A walk-through of nanobody design against a PilZ domain-containing protein

The target is a PilZ domain-containing protein from Nitrospirota.

Target sequence: MHFTIRPFRRIPLCCPVAYQVEQFEGFGMVWNVTPMGWRFSGDLPLRVGEVCSLTVTLPTHQEIYVAAAIVRWVRAEEYGVETLVIDAESREDLDQFLSEWTAEAPGADG

Starting binder, a nanobody, with residues numbered sequentially along the chain: EVQLVESGGGLVQAGGSLRLSCVASGIISDDAVLAWYRQPPGNERDWVATIDDESTSYADSVKGRFTVSRDNAKNTLYLQMNSLEPEDTATYYCWDWDDDIWGQGTLVTVSS

This is the structural model for those sequences.
């Protein structure tokens, strides 16, 4: 549970994403990620309640595969999706990335 | 610092109404996406509703009964819950999508 955000914000994320709904594929950019979900923009329109899969290439060059994510909000061509199904390897890689991302951003200058 | 604090929960009989509040302290960005989630006892957290500056979205189970709104002057997010059912019993949380900030929750109990 997070009560406070420190004054120094996280470094902005800008990662390529490929995503699919049924037989259609879209491409775009992830702008934020949390343990629960993803914020991204892309060229394949989505609606709230749709389920998609995502393949995200992190700045570490690791690929994260989310087998199912559900759209929770839409704002123009930006989407917020909640992770429903993610394989164990991708979950582990993502959790490690999130841990290291947070540790580097606020502590770099001391 | 930004903190989210929920209130307004309590015990209510089926068919009743409650209004939950979520007060944000500090600065929330203009493009913030805010949401209500709920966690029924012994179950996973479920999405309830989302609001941004342009639109609202609702889970099917609450459409027509729940309304999310915000009062920018008070920096407060509301969830109006009408026609409550026992299945609505849960701890309700507000959440700032991008900053991964959760409130501590407010318990709603709906009795038959």
């Amino acid at each position: 549970m997070h009560f406070t955000i420190r004054p120094f914000r996280r470094i902005p994320l800008c990662c390529p994403v490929a995503y699919q709904v049924e037989q259609f594929e879209g491409f775009g950019m992830v702008w934020n990620v949390t343990p629960m979900g993803w914020r991204f923009s892309g060229d394949l329109p989505l609606r709230v309640g749709e389920v998609c899969s995502l393949t995200v290439t992190l700045p570490t060059h690791q690929e994260i595969y989310v087998a199912a994510a559900i759209v929770r909000w839409v704002r123009a061509e930006e989407y917020g999706v909640e992770t429903l199904v993610i394989d164990a390897e991708s979950r582990e890689d993502l959790d490690q990335f999130l841990s290291e991302w947070t540790a580097e951003a606020p502590g770099a200058d001391g | 610092e930004v903190q989210l604090v929920e209130s307004g929960g309590g015990l209510v009989q089926a068919g009743g109404s409650l209004r939950l509040s979520c007060v944000a302290s500090g600065i929330i960005s203009d493009d913030a996406v805010l949401a209500w989630y709920r966690q029924p006892p012994g179950n996973e957290r479920d999405w309830v509703a989302t609001i941004d500056d342009e639109s609202t979205s609702y889970a099917d189970s609450v459409k027509g009964r729940f309304t999310v709104s915000r009062d920018n002057a008070k920096n407060t997010l509301y969830l109006q819950m009408n026609s409550l059912e026992p299945e609505d019993t849960a701890t309700y949380y507000c959440w700032d999508w991008d900053d991964d900030i959760w409130g501590q929750g407010t318990l709603v109990t709906v009795s038959s």

Every structure described here is a computed model, and every reported effect on binding comes from a computational interface score, not from an experiment.

Step 1. The first swap was W97T, in CDR3 of the starting binder. Predicted binding was far weaker, so the starting design remained the current lead. W97 had packed against the target's R72, W73, G80 and V81. With T97, the model no longer settled on a dependable arrangement of the two proteins, so there were no new contacts to compare. A likely reason is size: threonine is much too small to cover the surface that the broad, aromatic tryptophan had covered.

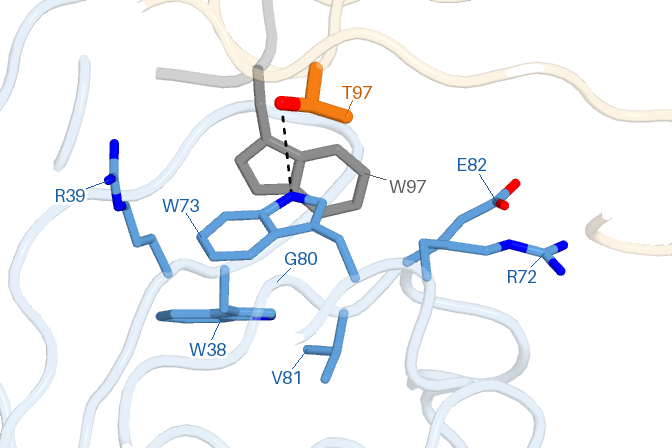
Close-up of W97T, with the old side chain in gray, the new one in orange and target residues including R72, W73, G80 and V81 in blue. These views use one predicted model apiece and draw its polar contacts as dashes; only those that persist from model to model count as bonds in the text.

Step 2. Two swaps were made together: S57F in CDR2 and D99N in CDR3. The pair scored above the starting design and became the current lead. S57 had touched only the target's V48, whereas F57 packed on V48, W73 and V74. D99 had formed a salt bridge with the target's R9; N99 gave that up and made only faint contact with F8 and R10. Elsewhere, the binder's Y37 now also packed on E82. The larger, aromatic F57 probably suited this greasy patch better than serine, but the two swaps were not tested apart, so the gain belongs to the pair.

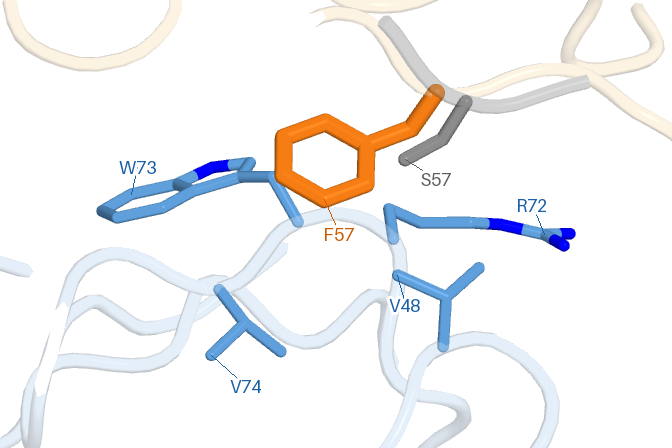
Close-up of S57F, with the target's V48, R72, W73 and V74 drawn.

Step 3. The next swap returned to CDR3: W97Y. Its predicted effect was strongly negative, and the current lead kept W97. Before the swap, the tryptophan lay against the target's R72, W73, G80 and V81; afterwards, the model could not place the complex with any confidence. Tyrosine is aromatic too, so an aromatic ring alone was apparently not enough. Together with W97T, this suggests that the site needs the full size of tryptophan.

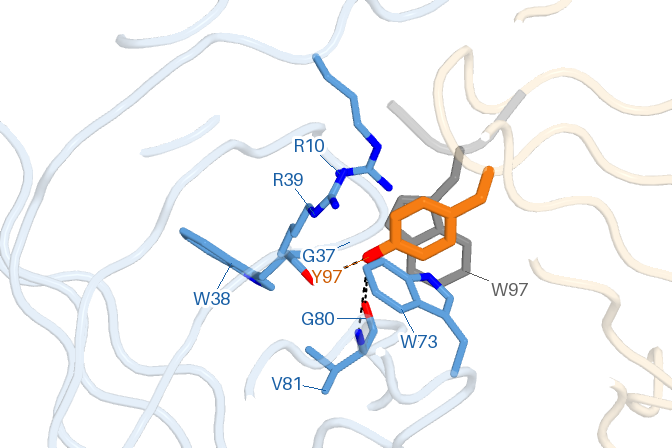
Close-up of W97Y, with target residues including R39, W73, G80 and V81 drawn.

Step 4. D100E, also in CDR3, kept the negative charge and lengthened the side chain by one carbon. Predicted affinity decreased sharply, and D100 stayed in the current lead. D100 had packed on the target's T34, but E100 only grazed it. Other contacts went as well: the binder's Y37 no longer packed on E82, and the backbone of D98 lost its hydrogen bond to N32. Since the charge was unchanged, the extra length is the likelier problem, perhaps because it disturbed the loop around it.

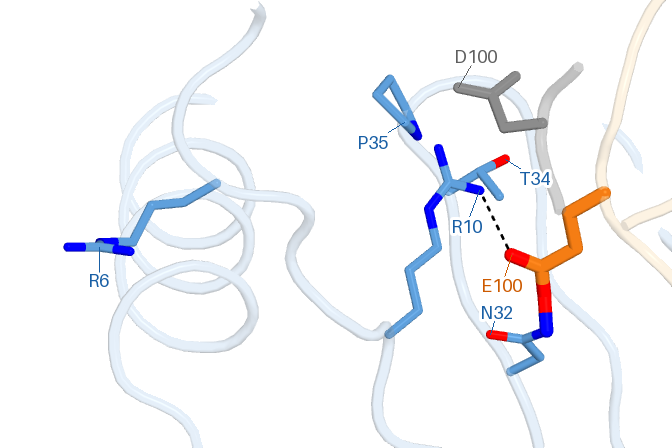
Close-up of D100E, with target residues including R10, N32, T34 and P35 drawn.

Step 5. I101F, near the end of CDR3, was tried next. It was predicted to diminish binding, by a plain margin but not a drastic one, and the current lead kept I101. Neither the isoleucine nor the phenylalanine held a steady contact with the target, so the contacts do not explain the drop.

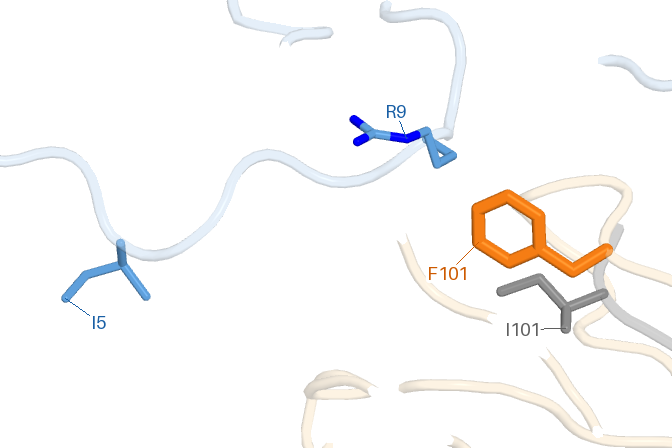
Close-up of I101F, with the target's I5 and R9 drawn.

Step 6. Here T50Y in CDR2 was combined with D100W in CDR3. The pair scored far below the current lead, which was left unchanged. T50 had packed on the target's W73 and D100 on T34; with both replaced, no reliable placement emerged. Each swap put a bulky aromatic where a compact residue had been, and crowding is a reasonable suspicion. Which of the two did more harm cannot be told from this result.

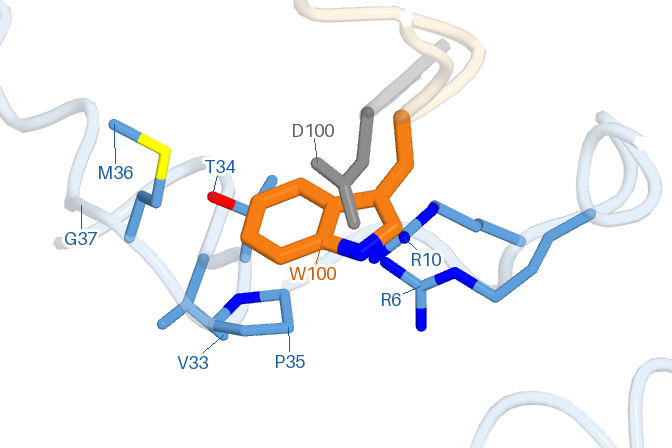
Close-up of D100W laid onto the earlier design's pose, with target residues including R10, T34, P35 and M36 drawn.

Step 7. V33T changed a single residue in CDR1. Predicted binding was much weaker, and V33 was retained in the current lead. V33 had packed on the target's W73, an exposed aromatic surface. T33 left the model without a trustworthy pose. Valine and threonine are close in size, so the likely difference is polarity: threonine's hydroxyl group is less at home against a tryptophan than valine's purely greasy side chain.

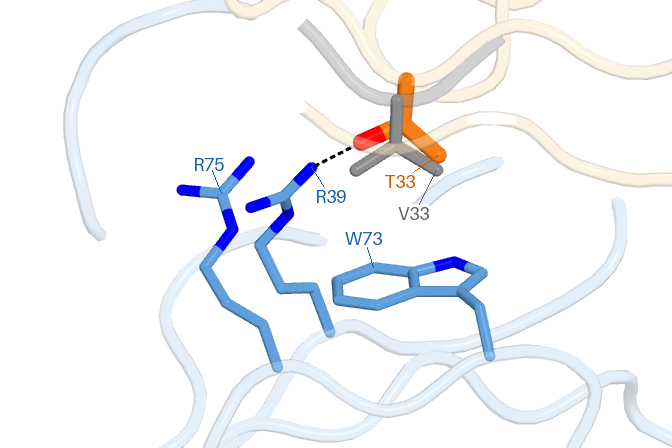
Close-up of V33T, with the target's R39, W73 and R75 drawn.

Step 8. Two CDR2 swaps came together: D52N and T56S. They were predicted to boost binding, and both were carried forward into a new current lead. D52 had packed on the target's R75; the side chain of N52 instead formed a hydrogen bond to the backbone of V74. Position 56 had no steady target contact before or after. Nearby, D53 and E54 now packed on R75, and E54's side chain gained a hydrogen bond to the backbone of A76. The contacts point towards D52N, since asparagine can hydrogen-bond without carrying a charge, but the pair was never separated.

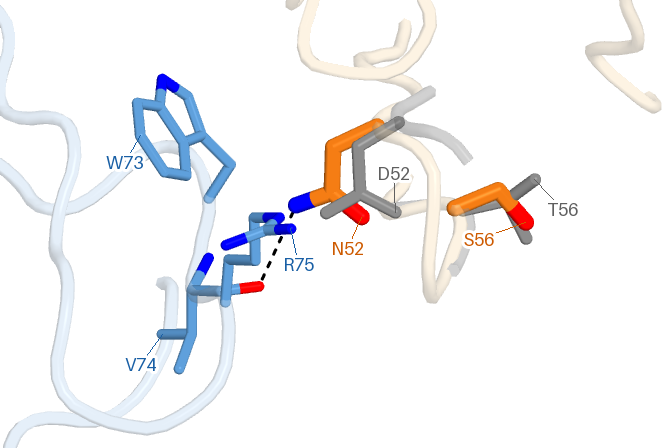
Close-up of D52N and T56S, with the target's W73, V74 and R75 drawn.

Step 9. The next pair was D98S and N99W, side by side in CDR3. Predicted affinity fell a long way, and neither swap was kept. D98 had been heavily engaged: salt bridges with the target's R10 and R39, packing on R10, and hydrogen bonds to N32 from both its side chain and its backbone. S98 managed only weak contact with N32 and T34. W99 did pack on R9 and R10, and D100 gained packing on P35, while E54 lost its hydrogen bond to A76. The new tryptophan contacts evidently did not make up the difference; losing a negative charge between arginines is a probable cause.

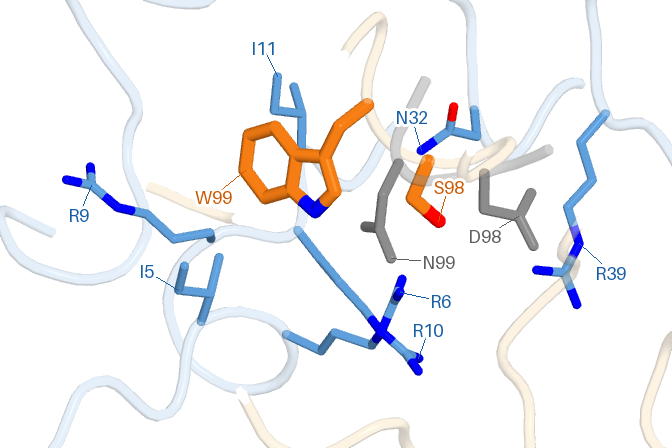
Close-up of D98S and N99W, with target residues including R9, R10, N32 and R39 drawn.

Step 10. T50V and F57Q, both in CDR2, were tried together. The predicted effect was strongly negative, so the current lead kept T50 and F57. T50 had packed on the target's W73, and F57 on V48, W73 and V74. No confident arrangement survived the change. Glutamine is polar and lacks an aromatic ring, which probably suits that greasy patch poorly, though the share due to T50V is unknown.

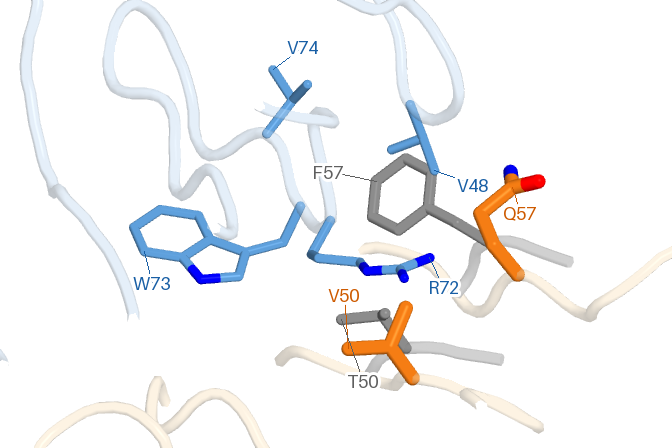
Close-up of F57Q and T50V, with the target's V48, R72, W73 and V74 drawn.

Step 11. Another CDR2 pair followed: N52G and F57R. It scored far below the current lead and was dropped. N52 had used its side chain to hydrogen-bond to the backbone of the target's V74, while F57 had covered V48, W73 and V74. Once again the modelled complex lost its definition. Glycine has no side chain with which to make that hydrogen bond, and arginine brings a charge to a largely greasy patch; either or both may have contributed.

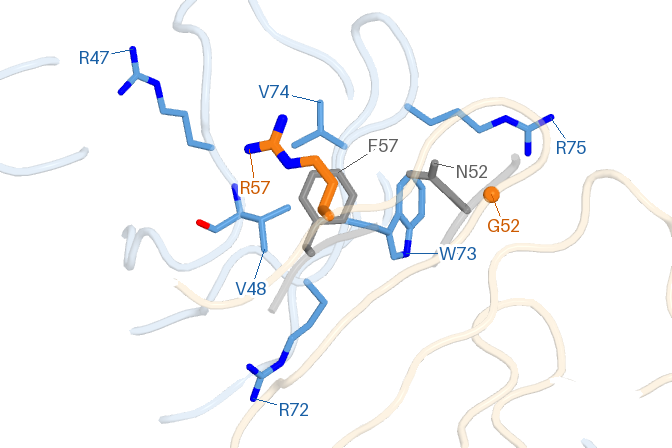
Close-up of F57R and N52G, with target residues including V48, W73, V74 and R75 drawn.

Step 12. T50K in CDR2 was paired with D98G in CDR3. Predicted binding was much weaker, and the current lead stood. The swaps removed T50, which packed on the target's W73, and D98, which bridged to R10 and R39 and hydrogen-bonded to N32. The model offered no dependable replacement for these contacts. Charge is a plausible reason, since the pair added a positive residue and removed a negative one on a binder facing several arginines.

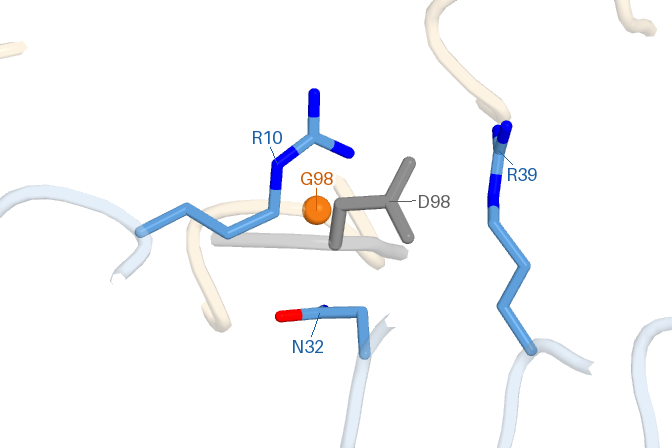
Close-up of D98G laid onto the earlier design's pose, with the target's R10, N32 and R39 drawn.

Step 13. D98Q and D100S changed two CDR3 aspartates at once. The pair was predicted to diminish binding severely, and both aspartates stayed in the current lead. Q98 made only loose contact with the target's F8, N32 and R39, in place of D98's salt bridges and hydrogen bonds. S100 still packed on T34. Elsewhere, the backbone of D31 gained a hydrogen bond to R75, while D53 lost its packing there. Glutamine is polar but neutral, so it cannot replace a salt bridge, which may explain much of the loss.

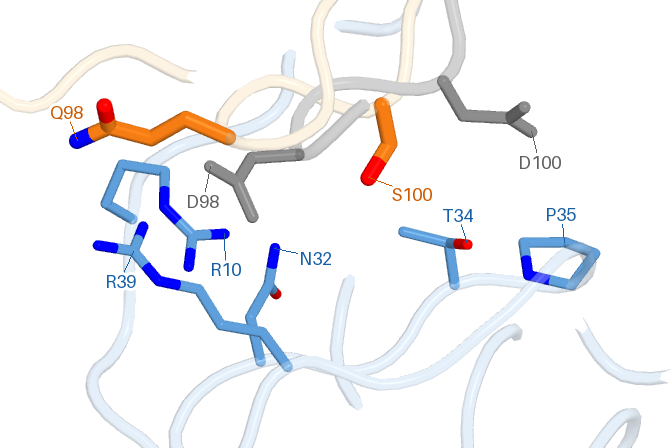
Close-up of D98Q and D100S, with target residues including R10, N32, T34 and R39 drawn.

Step 14. D53I and F57D were swapped together in CDR2. They scored below the current lead, a clear loss but not among the largest, and were not kept. D53 had both packed on the target's R75 and formed a salt bridge with it; I53 kept only the packing. D57 still touched V48 but no longer W73 or V74. The pair thus put a greasy residue where charge had been useful and a charged one where greasy surface had been, a mismatch that probably counted against it.

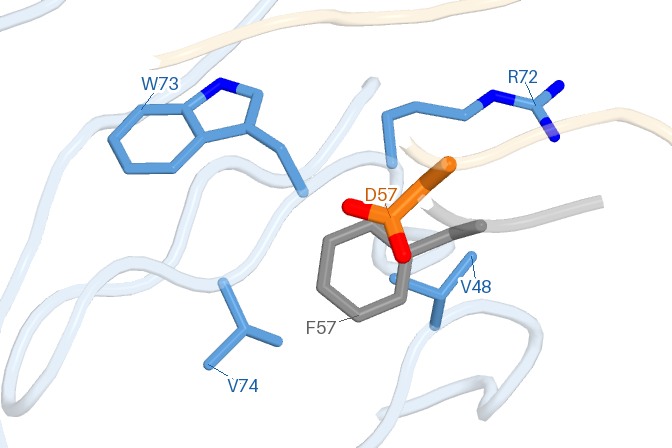
Close-up of F57D, with the target's V48, R72, W73 and V74 drawn.

Step 15. W95L was a single swap at the start of CDR3. Predicted binding was stronger, and L95 entered the current lead. Both the old tryptophan and the new leucine packed on the target's M36. Around them, W97 now reached M36 too, D100 gained packing on P35, and the backbone of D98 gained a hydrogen bond to R10, though D98 no longer packed on that residue. Perhaps the smaller leucine left its neighbours more room to settle.

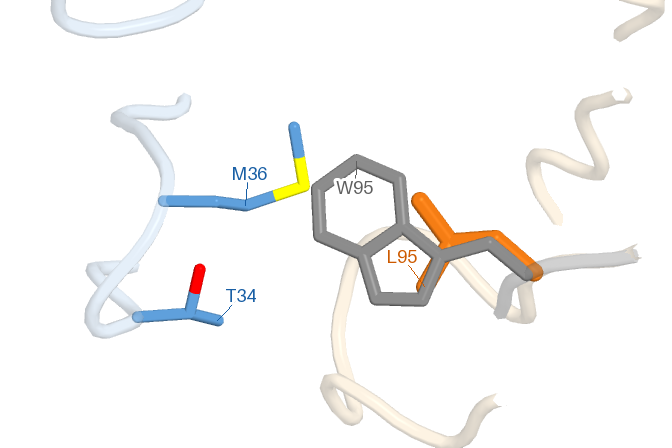
Close-up of W95L, with the target's T34 and M36 drawn.

Step 16. E54D in CDR2 was joined with D100N in CDR3. The score was essentially level with the current lead, which was therefore kept. D54 still packed on the target's R75 but lost the hydrogen bond to the backbone of A76. N100 still packed on T34 but not on P35, and the backbone of D98 lost its hydrogen bond to R10. These losses apparently cost little overall, though opposing effects within the pair cannot be ruled out.

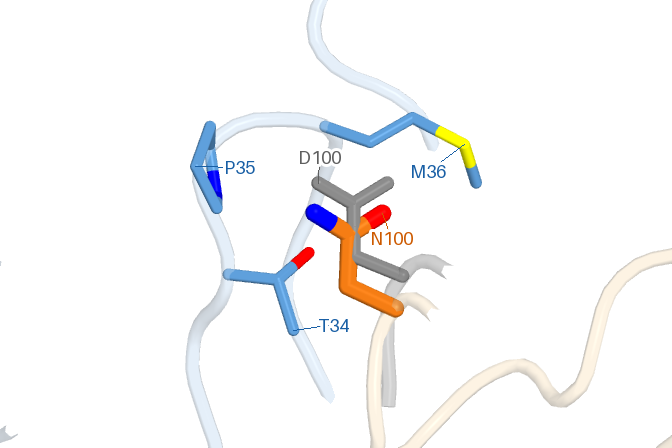
Close-up of D100N, with the target's T34, P35 and M36 drawn.

The best design overall was therefore the one reached at step 15, carrying S57F, D99N, D52N, T56S and W95L. Its predicted binding was far stronger than the starting design's.

Final binder sequence: EVQLVESGGGLVQAGGSLRLSCVASGIISDDAVLAWYRQPPGNERDWVATINDESSFYADSVKGRFTVSRDNAKNTLYLQMNSLEPEDTATYYCLDWDNDIWGQGTLVTVSS

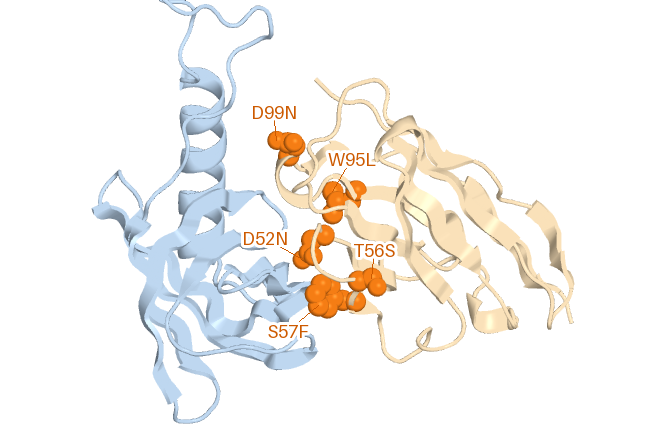
The whole final complex, with the target in pale blue, the binder in pale orange and the side chains that differ from the start shown as orange spheres.

What this target wants from a binder

The predictions favor a binder that meets two kinds of surface: greasy patches around the target's W73, V48, V74 and M36, and the positive charges of R10, R39 and R75.

For the greasy surface, the clearest evidence is at positions 97 and 33, where single swaps failed badly. Keep tryptophan at 97, as neither threonine nor tyrosine would do, and keep valine at 33. Leucine is favored over tryptophan at 95. Phenylalanine looks best at 57: polar or charged replacements all scored lower, though always alongside another swap. Threonine at 50 is the cautious choice, because tyrosine, valine and lysine each appeared in failing pairs.

For the arginines, keep aspartate at 98. Serine, glycine and glutamine all came with large predicted losses, again in pairs. Aspartate at 53 suits R75, and position 54 seems to accept either acid. At 100, stay compact: glutamate failed alone, while asparagine was tolerated in a pair. Asparagine at 52 can hydrogen-bond to the backbone of V74.

Avoid trimming W97, placing polar or charged groups against W73, and removing the negative charge at 98. Leave I101 alone too, although the contacts do not show why phenylalanine was worse there.